User: My target is the RWD domain of the probable serine/threonine-protein kinase ifkC from Dictyostelium discoideum: MELEALQAIFNDEFITMDPIIINRNMDTIIEGIKPIRESARFRITIKPYVGDDEKCFVSIYLVVGFPEKYPVVLPSIQVLVNKGLPQKKAIELEEKLIRESQGKIGNIMIFDLCEIAKDFLNEN

My starting nanobody is: QGQLVESGGGLVQPGGSLRLSCADAGDTSGTLAMAWYRQAPGKERELVARIYKFGHIYYADFVKGRFTISRDNAKSTLYLQMNSLKPEDTAMYYCARLTYDKERPKFEWYWGQGTRVTVSA

In silico complex, binder last:
């Protein structure tokens, strides 16, 4: 199971968060607005690959929200800077991860997205 | 996936030491983590220690610095050095491997048969 495996891999760098639930009291005329009901939400700390665990100069938070039909429906993906990465690069990484997720619809994907993020941090 | 074979268990007095070994004879591509779990009679299996792909190590609170997990990549062998053993450490000890198959996007746990550790006063 993906969440259990991610918790085992990331341990204290995996933080459970409250799922976002937005219910509507009444139908609205505005089409396209739908209730949001996440089944899970979490944060993973992403760092570049390092050797002796010298204090790394870069890290980000990957914030992920699972909709009820994940992985048939894409997850919510946000990149927040923890340290060392310019905001412009964080936006670039977030856009890259969203693009990559589109090719993974129907499959679990978060570990692969984490690997992509780590590679990005190693290159920048 | 291959087989995990544990060895090194046995009978030891309180305060004694044992070194457990886990030979991983199978294909190790896709391995994300290896771990030691233990199960005492009538209890659920519990994590003892884990070492994962990038070198991070986790120890359960009850270890309190008494055990050390390590891996010899050249020999494909996982170790658990157990020092200052207590009667409550008596259990079956299991080696485990967590893998990820990118082609089927799936996580799987593989388990050895276990090795018995008995700490007798």
């Amino acid at each position: 199971m993906e969440l259990e495996a991610l918790q085992a891999i990331f341990n204290d760098e995996f933080i459970t968060m409250d799922p976002i639930i937005i219910n509507r009291n009444m139908d609205t005329i505005i089409e396209g607005i739908k209730p949001i009901r996440e089944s899970a939400r979490f944060r993973i700390t992403i760092k570049p690959y390092v050797g002796d665990d010298e204090k790394c100069f870069v890290s980000i938070y990957l914030v992920v929200g699972f909709p009820e039909k994940y992985p048939v429906v894409l997850p919510s993906i946000q990149v927040l800077v923890n340290k060392g990465l310019p905001q412009k690069k964080a936006i670039e990484l977030e856009e890259k991860l969203i693009r990559e997720s589109q090719g993974k619809i129907g499959n679990i994907m978060i570990f692969d997205l984490c690997e992509i993020a780590k590679d990005f941090l190693n290159e920048n | 996936q291959g087989q995990l074979v544990e060895s090194g268990g046995g009978l030891v007095q309180p305060g004694g030491s044992l070194r457990l070994s886990c030979a991983d004879a199978g294909d190790t591509s896709g391995t994300l983590a290896m771990a030691w779990y233990r199960q005492a009679p009538g209890k659920e299996r519990e994590l003892v220690a884990r070492i994962y792909k990038f070198g991070h190590i986790y120890y359960a609170d009850f270890v309190k610095g008494r055990f050390t997990i390590s891996r010899d990549n050249a020999k494909s062998t996982l170790y658990l050095q157990m020092n200052s053993l207590k009667p409550e450490d008596t259990a079956m000890y299991y080696c485990a491997r967590l893998t990820y198959d990118k082609e089927r996007p799936k996580f799987e746990w593989y388990w050895g048969q276990g090795t018995r550790v008995t700490v007798s006063a």

What does the site look like?

Reply: All structures and binding outcomes here are computed, not measured. The target presents helical residues, including A5, A8, I9, F111 and D112, alongside loop residues such as N11, N107 and I108. The binder, numbered sequentially along its chain, meets it with L32 in CDR1; R50, Y52, F54 and Y58 in CDR2; and L98, Y100, P105 and F107 in CDR3. Each candidate is compared with the parent sequence, meaning the best design so far.

User: Would I regret ordering a binder with Y52W, F54M and F107I?

Reply: Probably; predicted binding gets worse. In the parent sequence, Y52 rests on target I9, F54 on target Y49, and F107 across target E2, A5, I9, I108 and F111. The candidate cannot be placed reliably. Losing that broad aromatic contact may matter, but the replacements aren't separated.

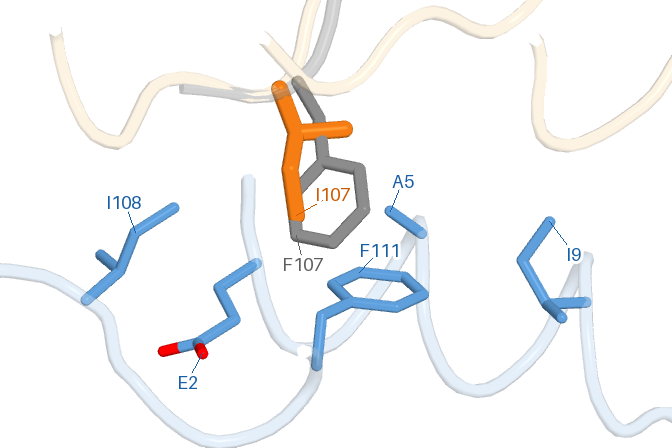
F107I near target E2, A5, I9, I108 and F111, with the old side chain gray, the new one orange and target residues blue. Each close-up shows one of several predicted models, with close polar atoms joined by dashes; the description keeps to bonds found in a majority of the models.

User: Might the R50W, H56R and P105I candidate bind more poorly?

Reply: Yes, poorer binding is expected. R50 hydrogen-bonds to the backbone of target A8, P105 lies against target N107 and I108, and H56 has no lasting contact. Changing them together leaves the binding arrangement uncertain, and no single replacement can be blamed.

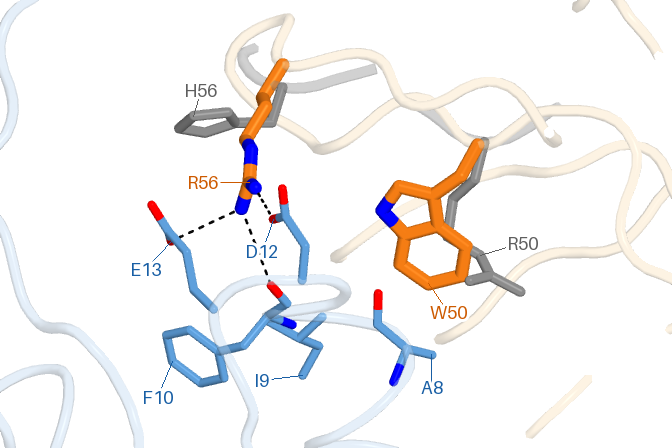
H56R and R50W with target A8, I9, F10, D12 and E13.

User: Real talk, is W109F bad news for binding?

Reply: No, good news: predicted binding rises sharply. The CDR3 tryptophan only grazes target A8, whereas phenylalanine settles against target M1, E4, A5 and A8. The smaller ring probably fits closer to the helix, where short alanine side chains leave a shallow nonpolar surface. W109F joins the parent sequence.

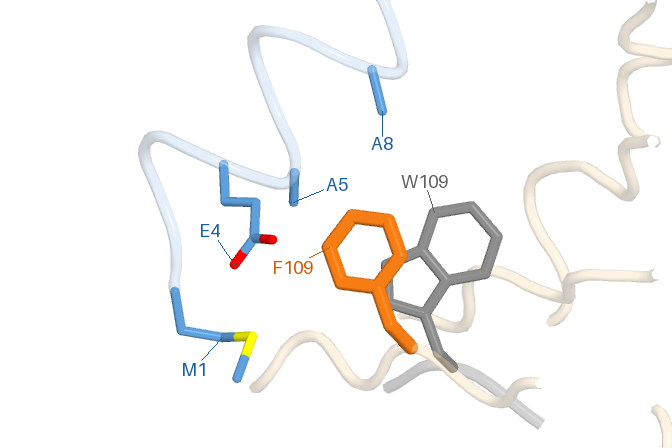
W109F beside target M1, E4, A5 and A8.

User: Is L32M something I'd regret ordering?

Reply: Not really; predicted binding is about unchanged. Leucine contacts target I9 and F111, while methionine keeps only F111. A flexible hydrophobic chain of similar size seems an adequate substitute, but without a gain, L32 stays.

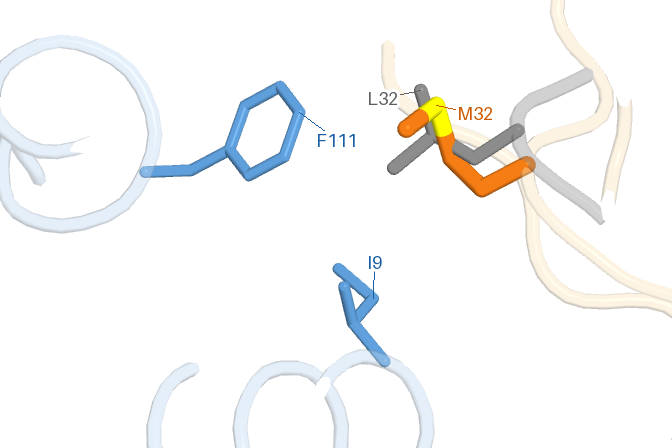
L32M beside target I9 and F111.

User: Should I expect poorer binding from Y58N?

Reply: Yes, much poorer binding is expected. Tyrosine leans on target N11, which asparagine scarcely reaches. Elsewhere, binder L98 loses target A5, and F109 loses target E4 and A5. The cost may therefore come from a wider shift at the interface as well as the weakened local contact.

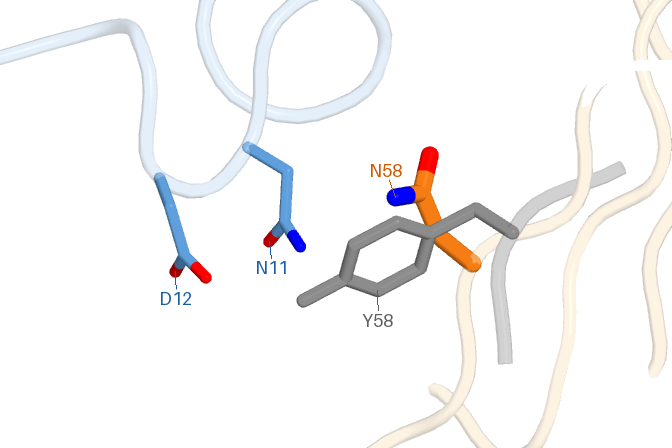
Y58N near target N11 and D12.

User: Is L32Y bad news for binding?

Reply: Yes, modelled binding suffers. Tyrosine still contacts target I9 and F111, and binder F54 gains target Y49, but L98 loses its packing against target A5, as does Y100 against target D112. The bulky ring may nudge CDR3 out of position.

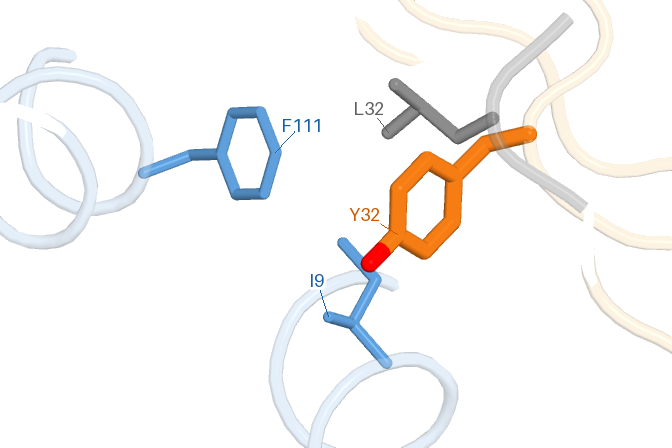
L32Y with target I9 and F111.

User: Would I be sorry I ordered R50V?

Reply: Probably; binding is predicted to weaken. In the current parent sequence, arginine hydrogen-bonds to target N11 and the A8 backbone. Valine's short side chain cannot donate hydrogen bonds and only brushes those residues, which likely explains the decline. Binder Y58 gains target D12, while P105 loses target I108.

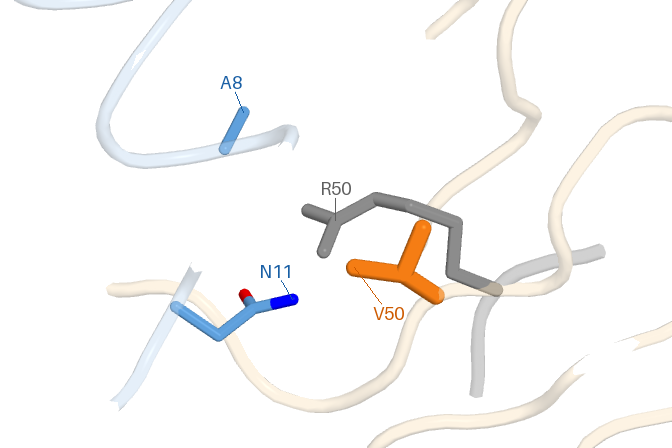
R50V beside target A8 and N11.

User: Might the F107A candidate bind the target more poorly?

Reply: Yes, far poorer binding is expected. The phenylalanine spans two stretches of the target, with E2, A5 and I9 on one side and I108 and F111 on the other. With alanine, no dependable binding arrangement emerges. This lone replacement suggests that the ring is a central hydrophobic anchor.

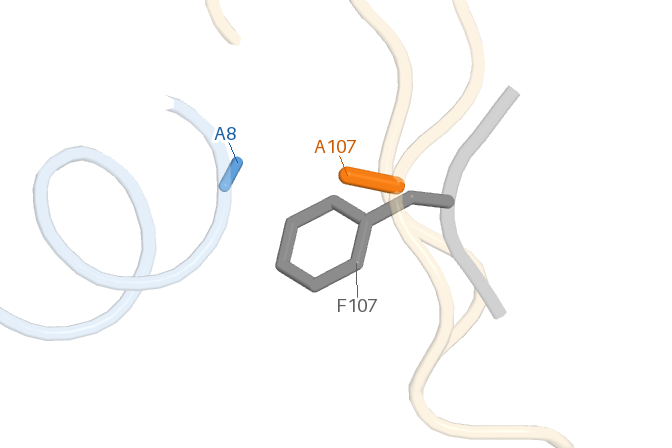
F107A near target A8, with the old binder laid onto the new pose.

User: Frankly, are L32I, Y100K and P105D together bad news?

Reply: Yes, predicted binding suffers badly. L32 normally contacts target I9 and F111, Y100 lies on target F111 and hydrogen-bonds to target D112, and P105 meets target N107 and I108. The candidate's position is unresolved. Putting charges against nonpolar surface could be costly, although the individual effects are unknown.

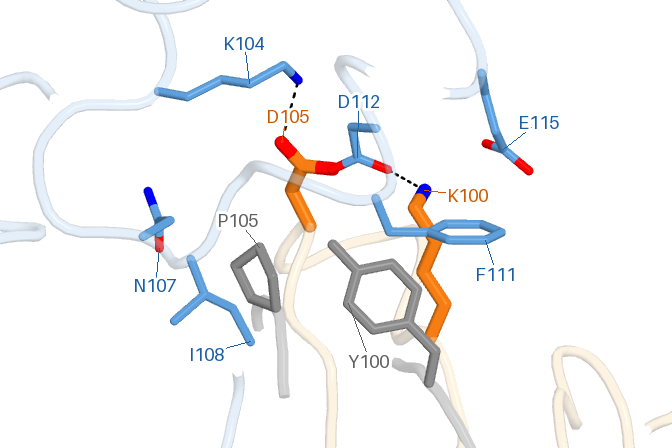
Y100K and P105D with target K104, N107, I108, F111, D112 and E115.

User: Binding-wise, would I regret L32W?

Reply: Probably; computed binding gets much worse. Leucine fits against target I9 and F111, but the tryptophan candidate has no trustworthy placement. Given the tyrosine result, this position seems short of room for large rings.

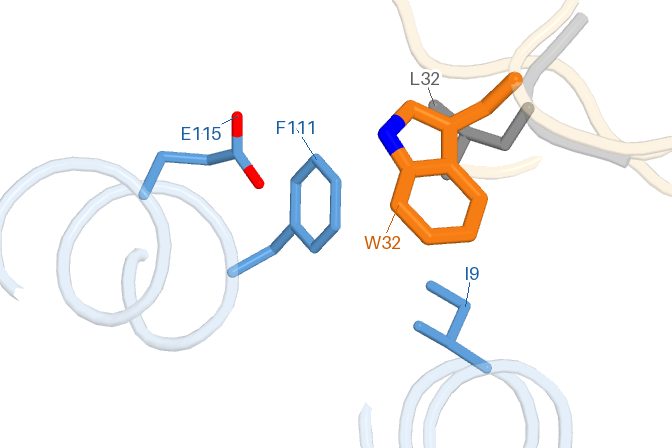
L32W near target I9, F111 and E115.

User: Could Y58G, K102R and E103I be expected to weaken binding?

Reply: Yes, weaker binding is expected. Glycine gives up the contact with target N11. In CDR3, arginine keeps lysine's salt bridge to target D112, and position 103 has no stable contact either way. Binder R50 and Y52 gain hydrogen bonds to the target backbone, but packing against target A8 and I108 is reduced. Glycine may loosen CDR2, though this candidate doesn't isolate it.

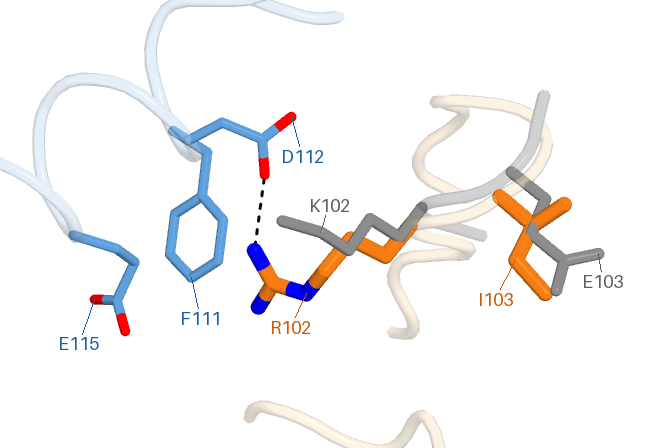
K102R and E103I with target F111, D112 and E115.

User: Honestly, are L98W and F107T bad news for binding?

Reply: Yes, predicted binding drops steeply. In the parent sequence, L98 covers target A5 and I9, both of which F107 also touches as it reaches across to target I108 and F111. With both CDR3 residues replaced, it is unclear where the binder sits. Threonine is small and polar, so the result fits the earlier loss of the ring to alanine. Tryptophan might also crowd the helix, but its share is unknown.

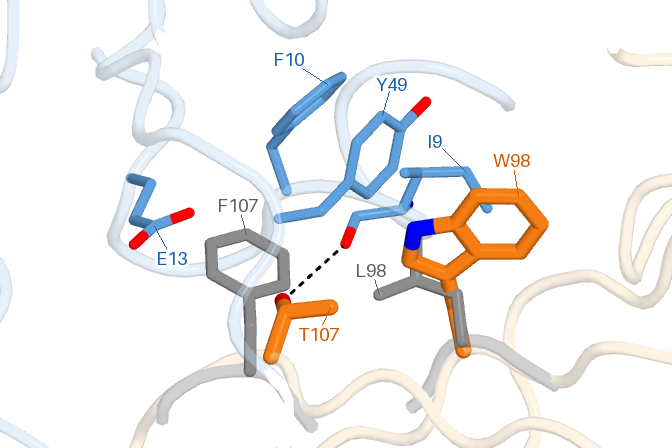
F107T and L98W near target I9, F10, E13 and Y49, with the old binder laid onto the new pose.

User: Is L32V an order I'd regret?

Reply: Probably; predicted binding falls. Valine retains target I9 and F111. Binder R50 gains contact with target I9 and F54 with target Y49, while F109 loses target E4. These mixed changes don't clearly explain the decline, although the shorter side chain may fill the space less well than leucine or methionine does.

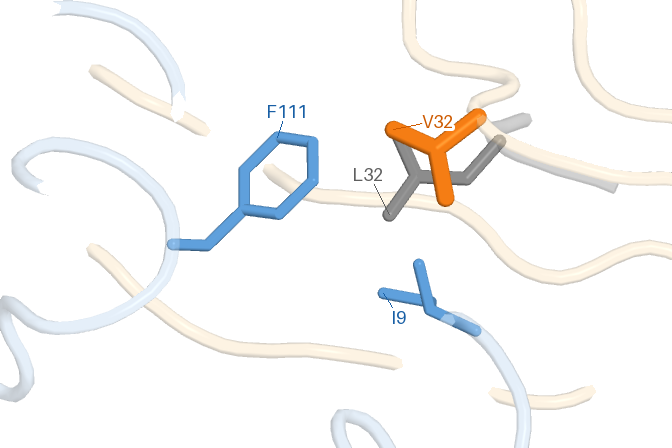
L32V beside target I9 and F111.

User: Might the A33L and Y58A candidate be expected to bind more poorly?

Reply: No; it is predicted to bind better. In CDR1, alanine 33 makes no lasting contact, whereas leucine reaches target A8 and I9. At position 58, alanine still meets target N11. Binder Y59 adds a hydrogen bond from its backbone to target N11, and R50 trades its packing on target A8 for a hydrogen bond to the backbone of target I9. Extra hydrophobic cover on the helix is a plausible source of the gain, though neither replacement is tested alone. Both enter the parent sequence.

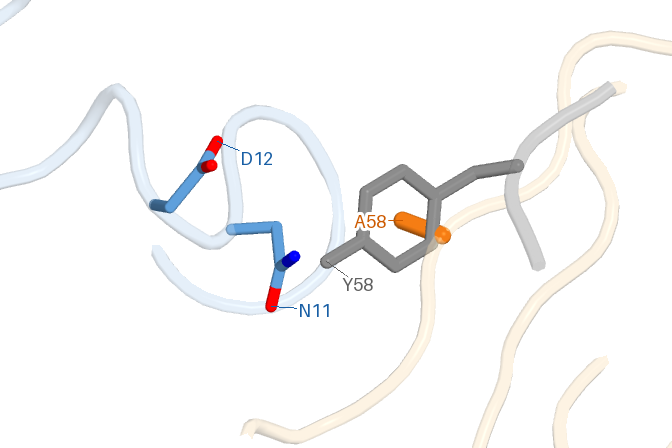
Y58A near target N11 and D12.

User: Real talk, are Y52L, K102R and R104P bad news for binding?

Reply: No, good news: modelled binding rises. K102 only skims target D112 in this parent sequence, while arginine forms a salt bridge with it. Proline 104 comes just within reach of target N107, where the old arginine has no regular partner, and leucine 52 touches target I9 more lightly than tyrosine does. The charge pair may help, and proline may stiffen CDR3, but the credit can't be divided. All three are carried forward.

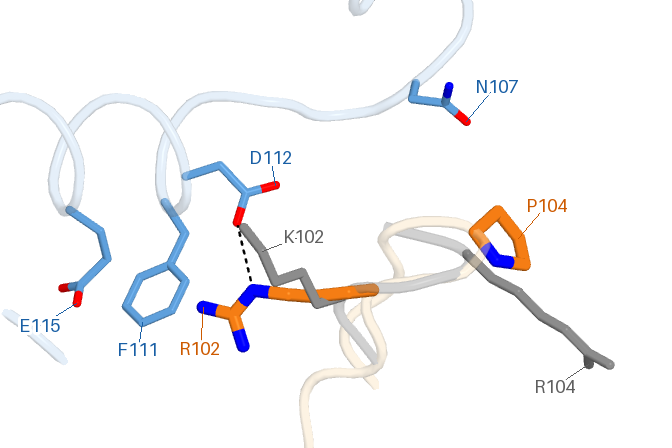
K102R and R104P with target N107, F111, D112 and E115.

User: Would I regret ordering F54G, A58Y and R102K together?

Reply: Not really; computed binding stays about the same. Position 54 makes no persistent contact before or after. The restored tyrosine lies on target N11 and D12, while lysine gives up the salt bridge to target D112. Meanwhile, binder R50 gains a hydrogen bond to target N11, and H56 gains one to the backbone of target G51. Gains around CDR2 may offset the loss in CDR3. The parent sequence remains as it is.

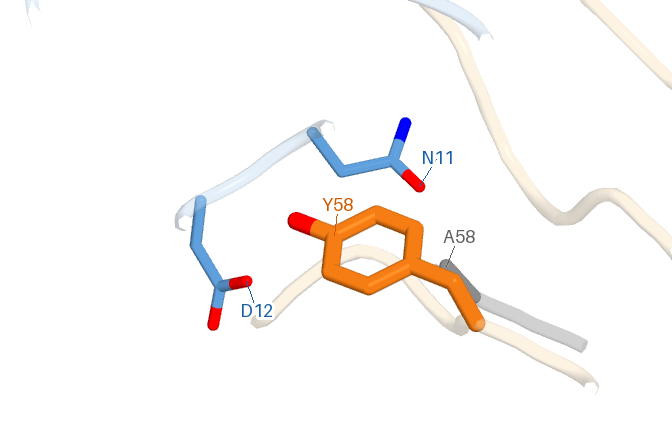
A58Y beside target N11 and D12.

User: Should I expect poorer binding with K106F and F109H?

Reply: Yes, much poorer binding is expected. Phenylalanine 106 rests on target N107 and I108, where lysine hardly reaches I108. However, of the contacts that F109 makes with target M1, E4 and A5, histidine keeps only E4. Binder Y100 also loses its packing on target D112, R102 its salt bridge, and P105 its contact with target N107. The more polar ring may suit the start of the helix poorly, or the new bulk at 106 may displace the loop.

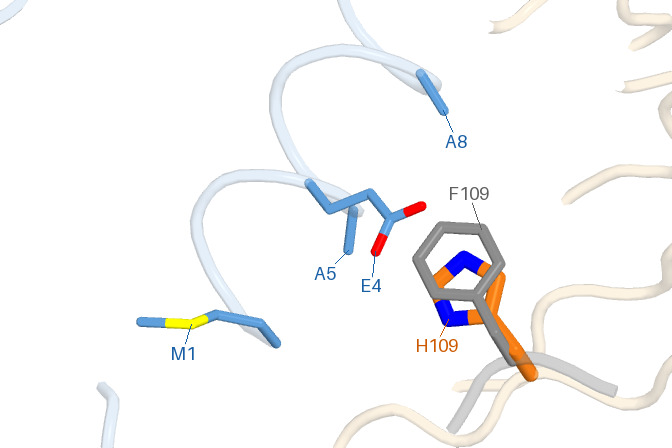
F109H near target M1, E4, A5 and A8.

User: Plainly, is R50W on its own bad news for binding?

Reply: Yes, predicted binding suffers greatly. Arginine now hydrogen-bonds to the backbones of both target A8 and I9. Tryptophan keeps only the A8 bond and presses against target N11, which binder A58 no longer touches. F109 also gains target A8 and loses target M1. Taken with the valine result, this suggests a need for arginine's flexible reach and multiple hydrogen-bond donors, which suit backbone carbonyls near the end of a helix.

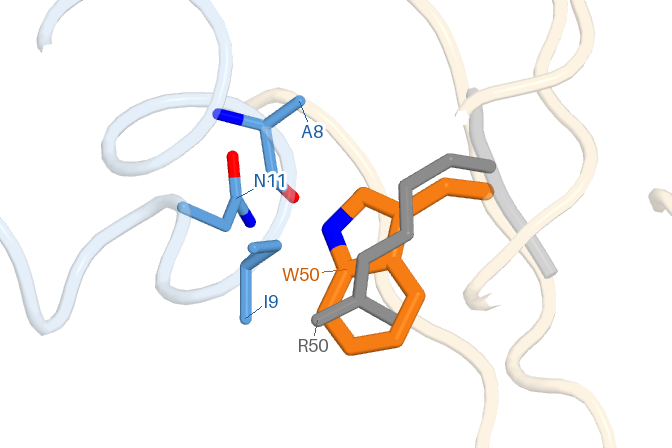
R50W with target A8, I9 and N11.

User: Is Y100N something I'd regret ordering, binding-wise?

Reply: Probably; modelled binding gets far worse. Tyrosine lies against target F111 and D112 and hydrogen-bonds to D112, whereas asparagine merely grazes F111. Binder L32 also loses target F111, and R102 loses its salt bridge. Being polar is apparently not enough here: the ring seems to supply both a packing surface and the length to reach the aspartate.

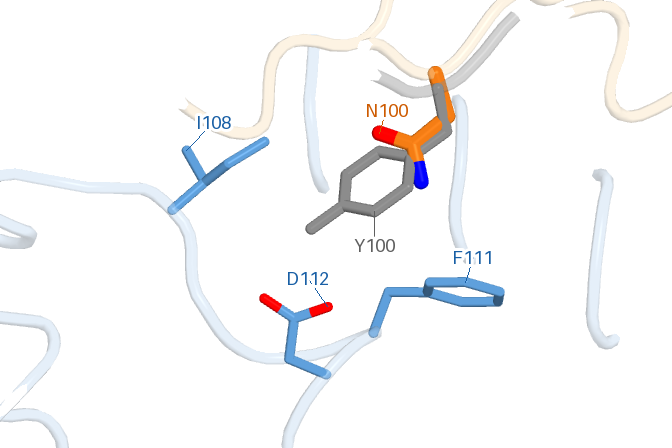
Y100N near target I108, F111 and D112.

User: Which design comes out best overall?

Reply: It carries A33L, Y52L, Y58A, K102R, R104P and W109F. It is predicted to bind far better than the starting nanobody, and its interface is modelled with confidence. Its sequence is: QGQLVESGGGLVQPGGSLRLSCADAGDTSGTLLMAWYRQAPGKERELVARILKFGHIAYADFVKGRFTISRDNAKSTLYLQMNSLKPEDTAMYYCARLTYDREPPKFEFYWGQGTRVTVSA

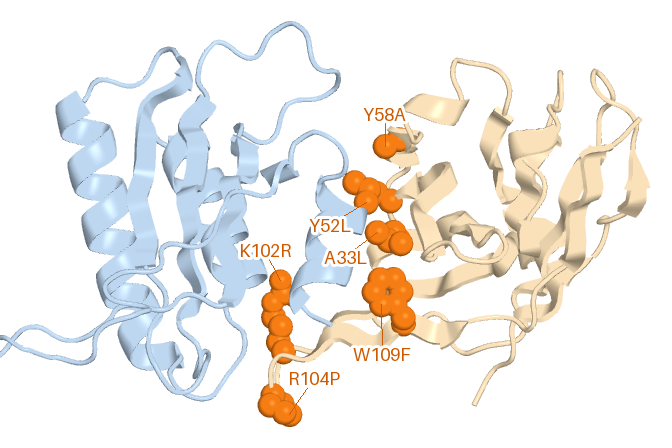
The whole final complex, with the target pale blue, the binder pale orange and the side chains that differ from the start as orange spheres.

User: So what does this target want from a binder?

Reply: The predictions favor close hydrophobic cover over target A5, A8, I9, I108 and F111, led by three CDR3 rings. F107 bridges the two stretches of the target, Y100 combines packing on target F111 with a hydrogen bond to target D112, and position 109 does much better with phenylalanine than tryptophan. Binder leucines 32, 33 and 98 gather around target I9, with methionine tolerated at 32, and P105 covers target N107 and I108.

At the polar edges, they favor arginine at 50 for the backbone of target A8 and I9. Arginine at 102 pairs with target D112, though its benefit, like that of L33, appears only alongside other replacements. Position 58 can hold tyrosine or, in the company of L33, alanine, both of which keep contact with target N11.

The predictions argue against removing the ring at 100 or 107, putting a large aromatic or valine at 32, exchanging R50 for valine or tryptophan, and placing asparagine at 58.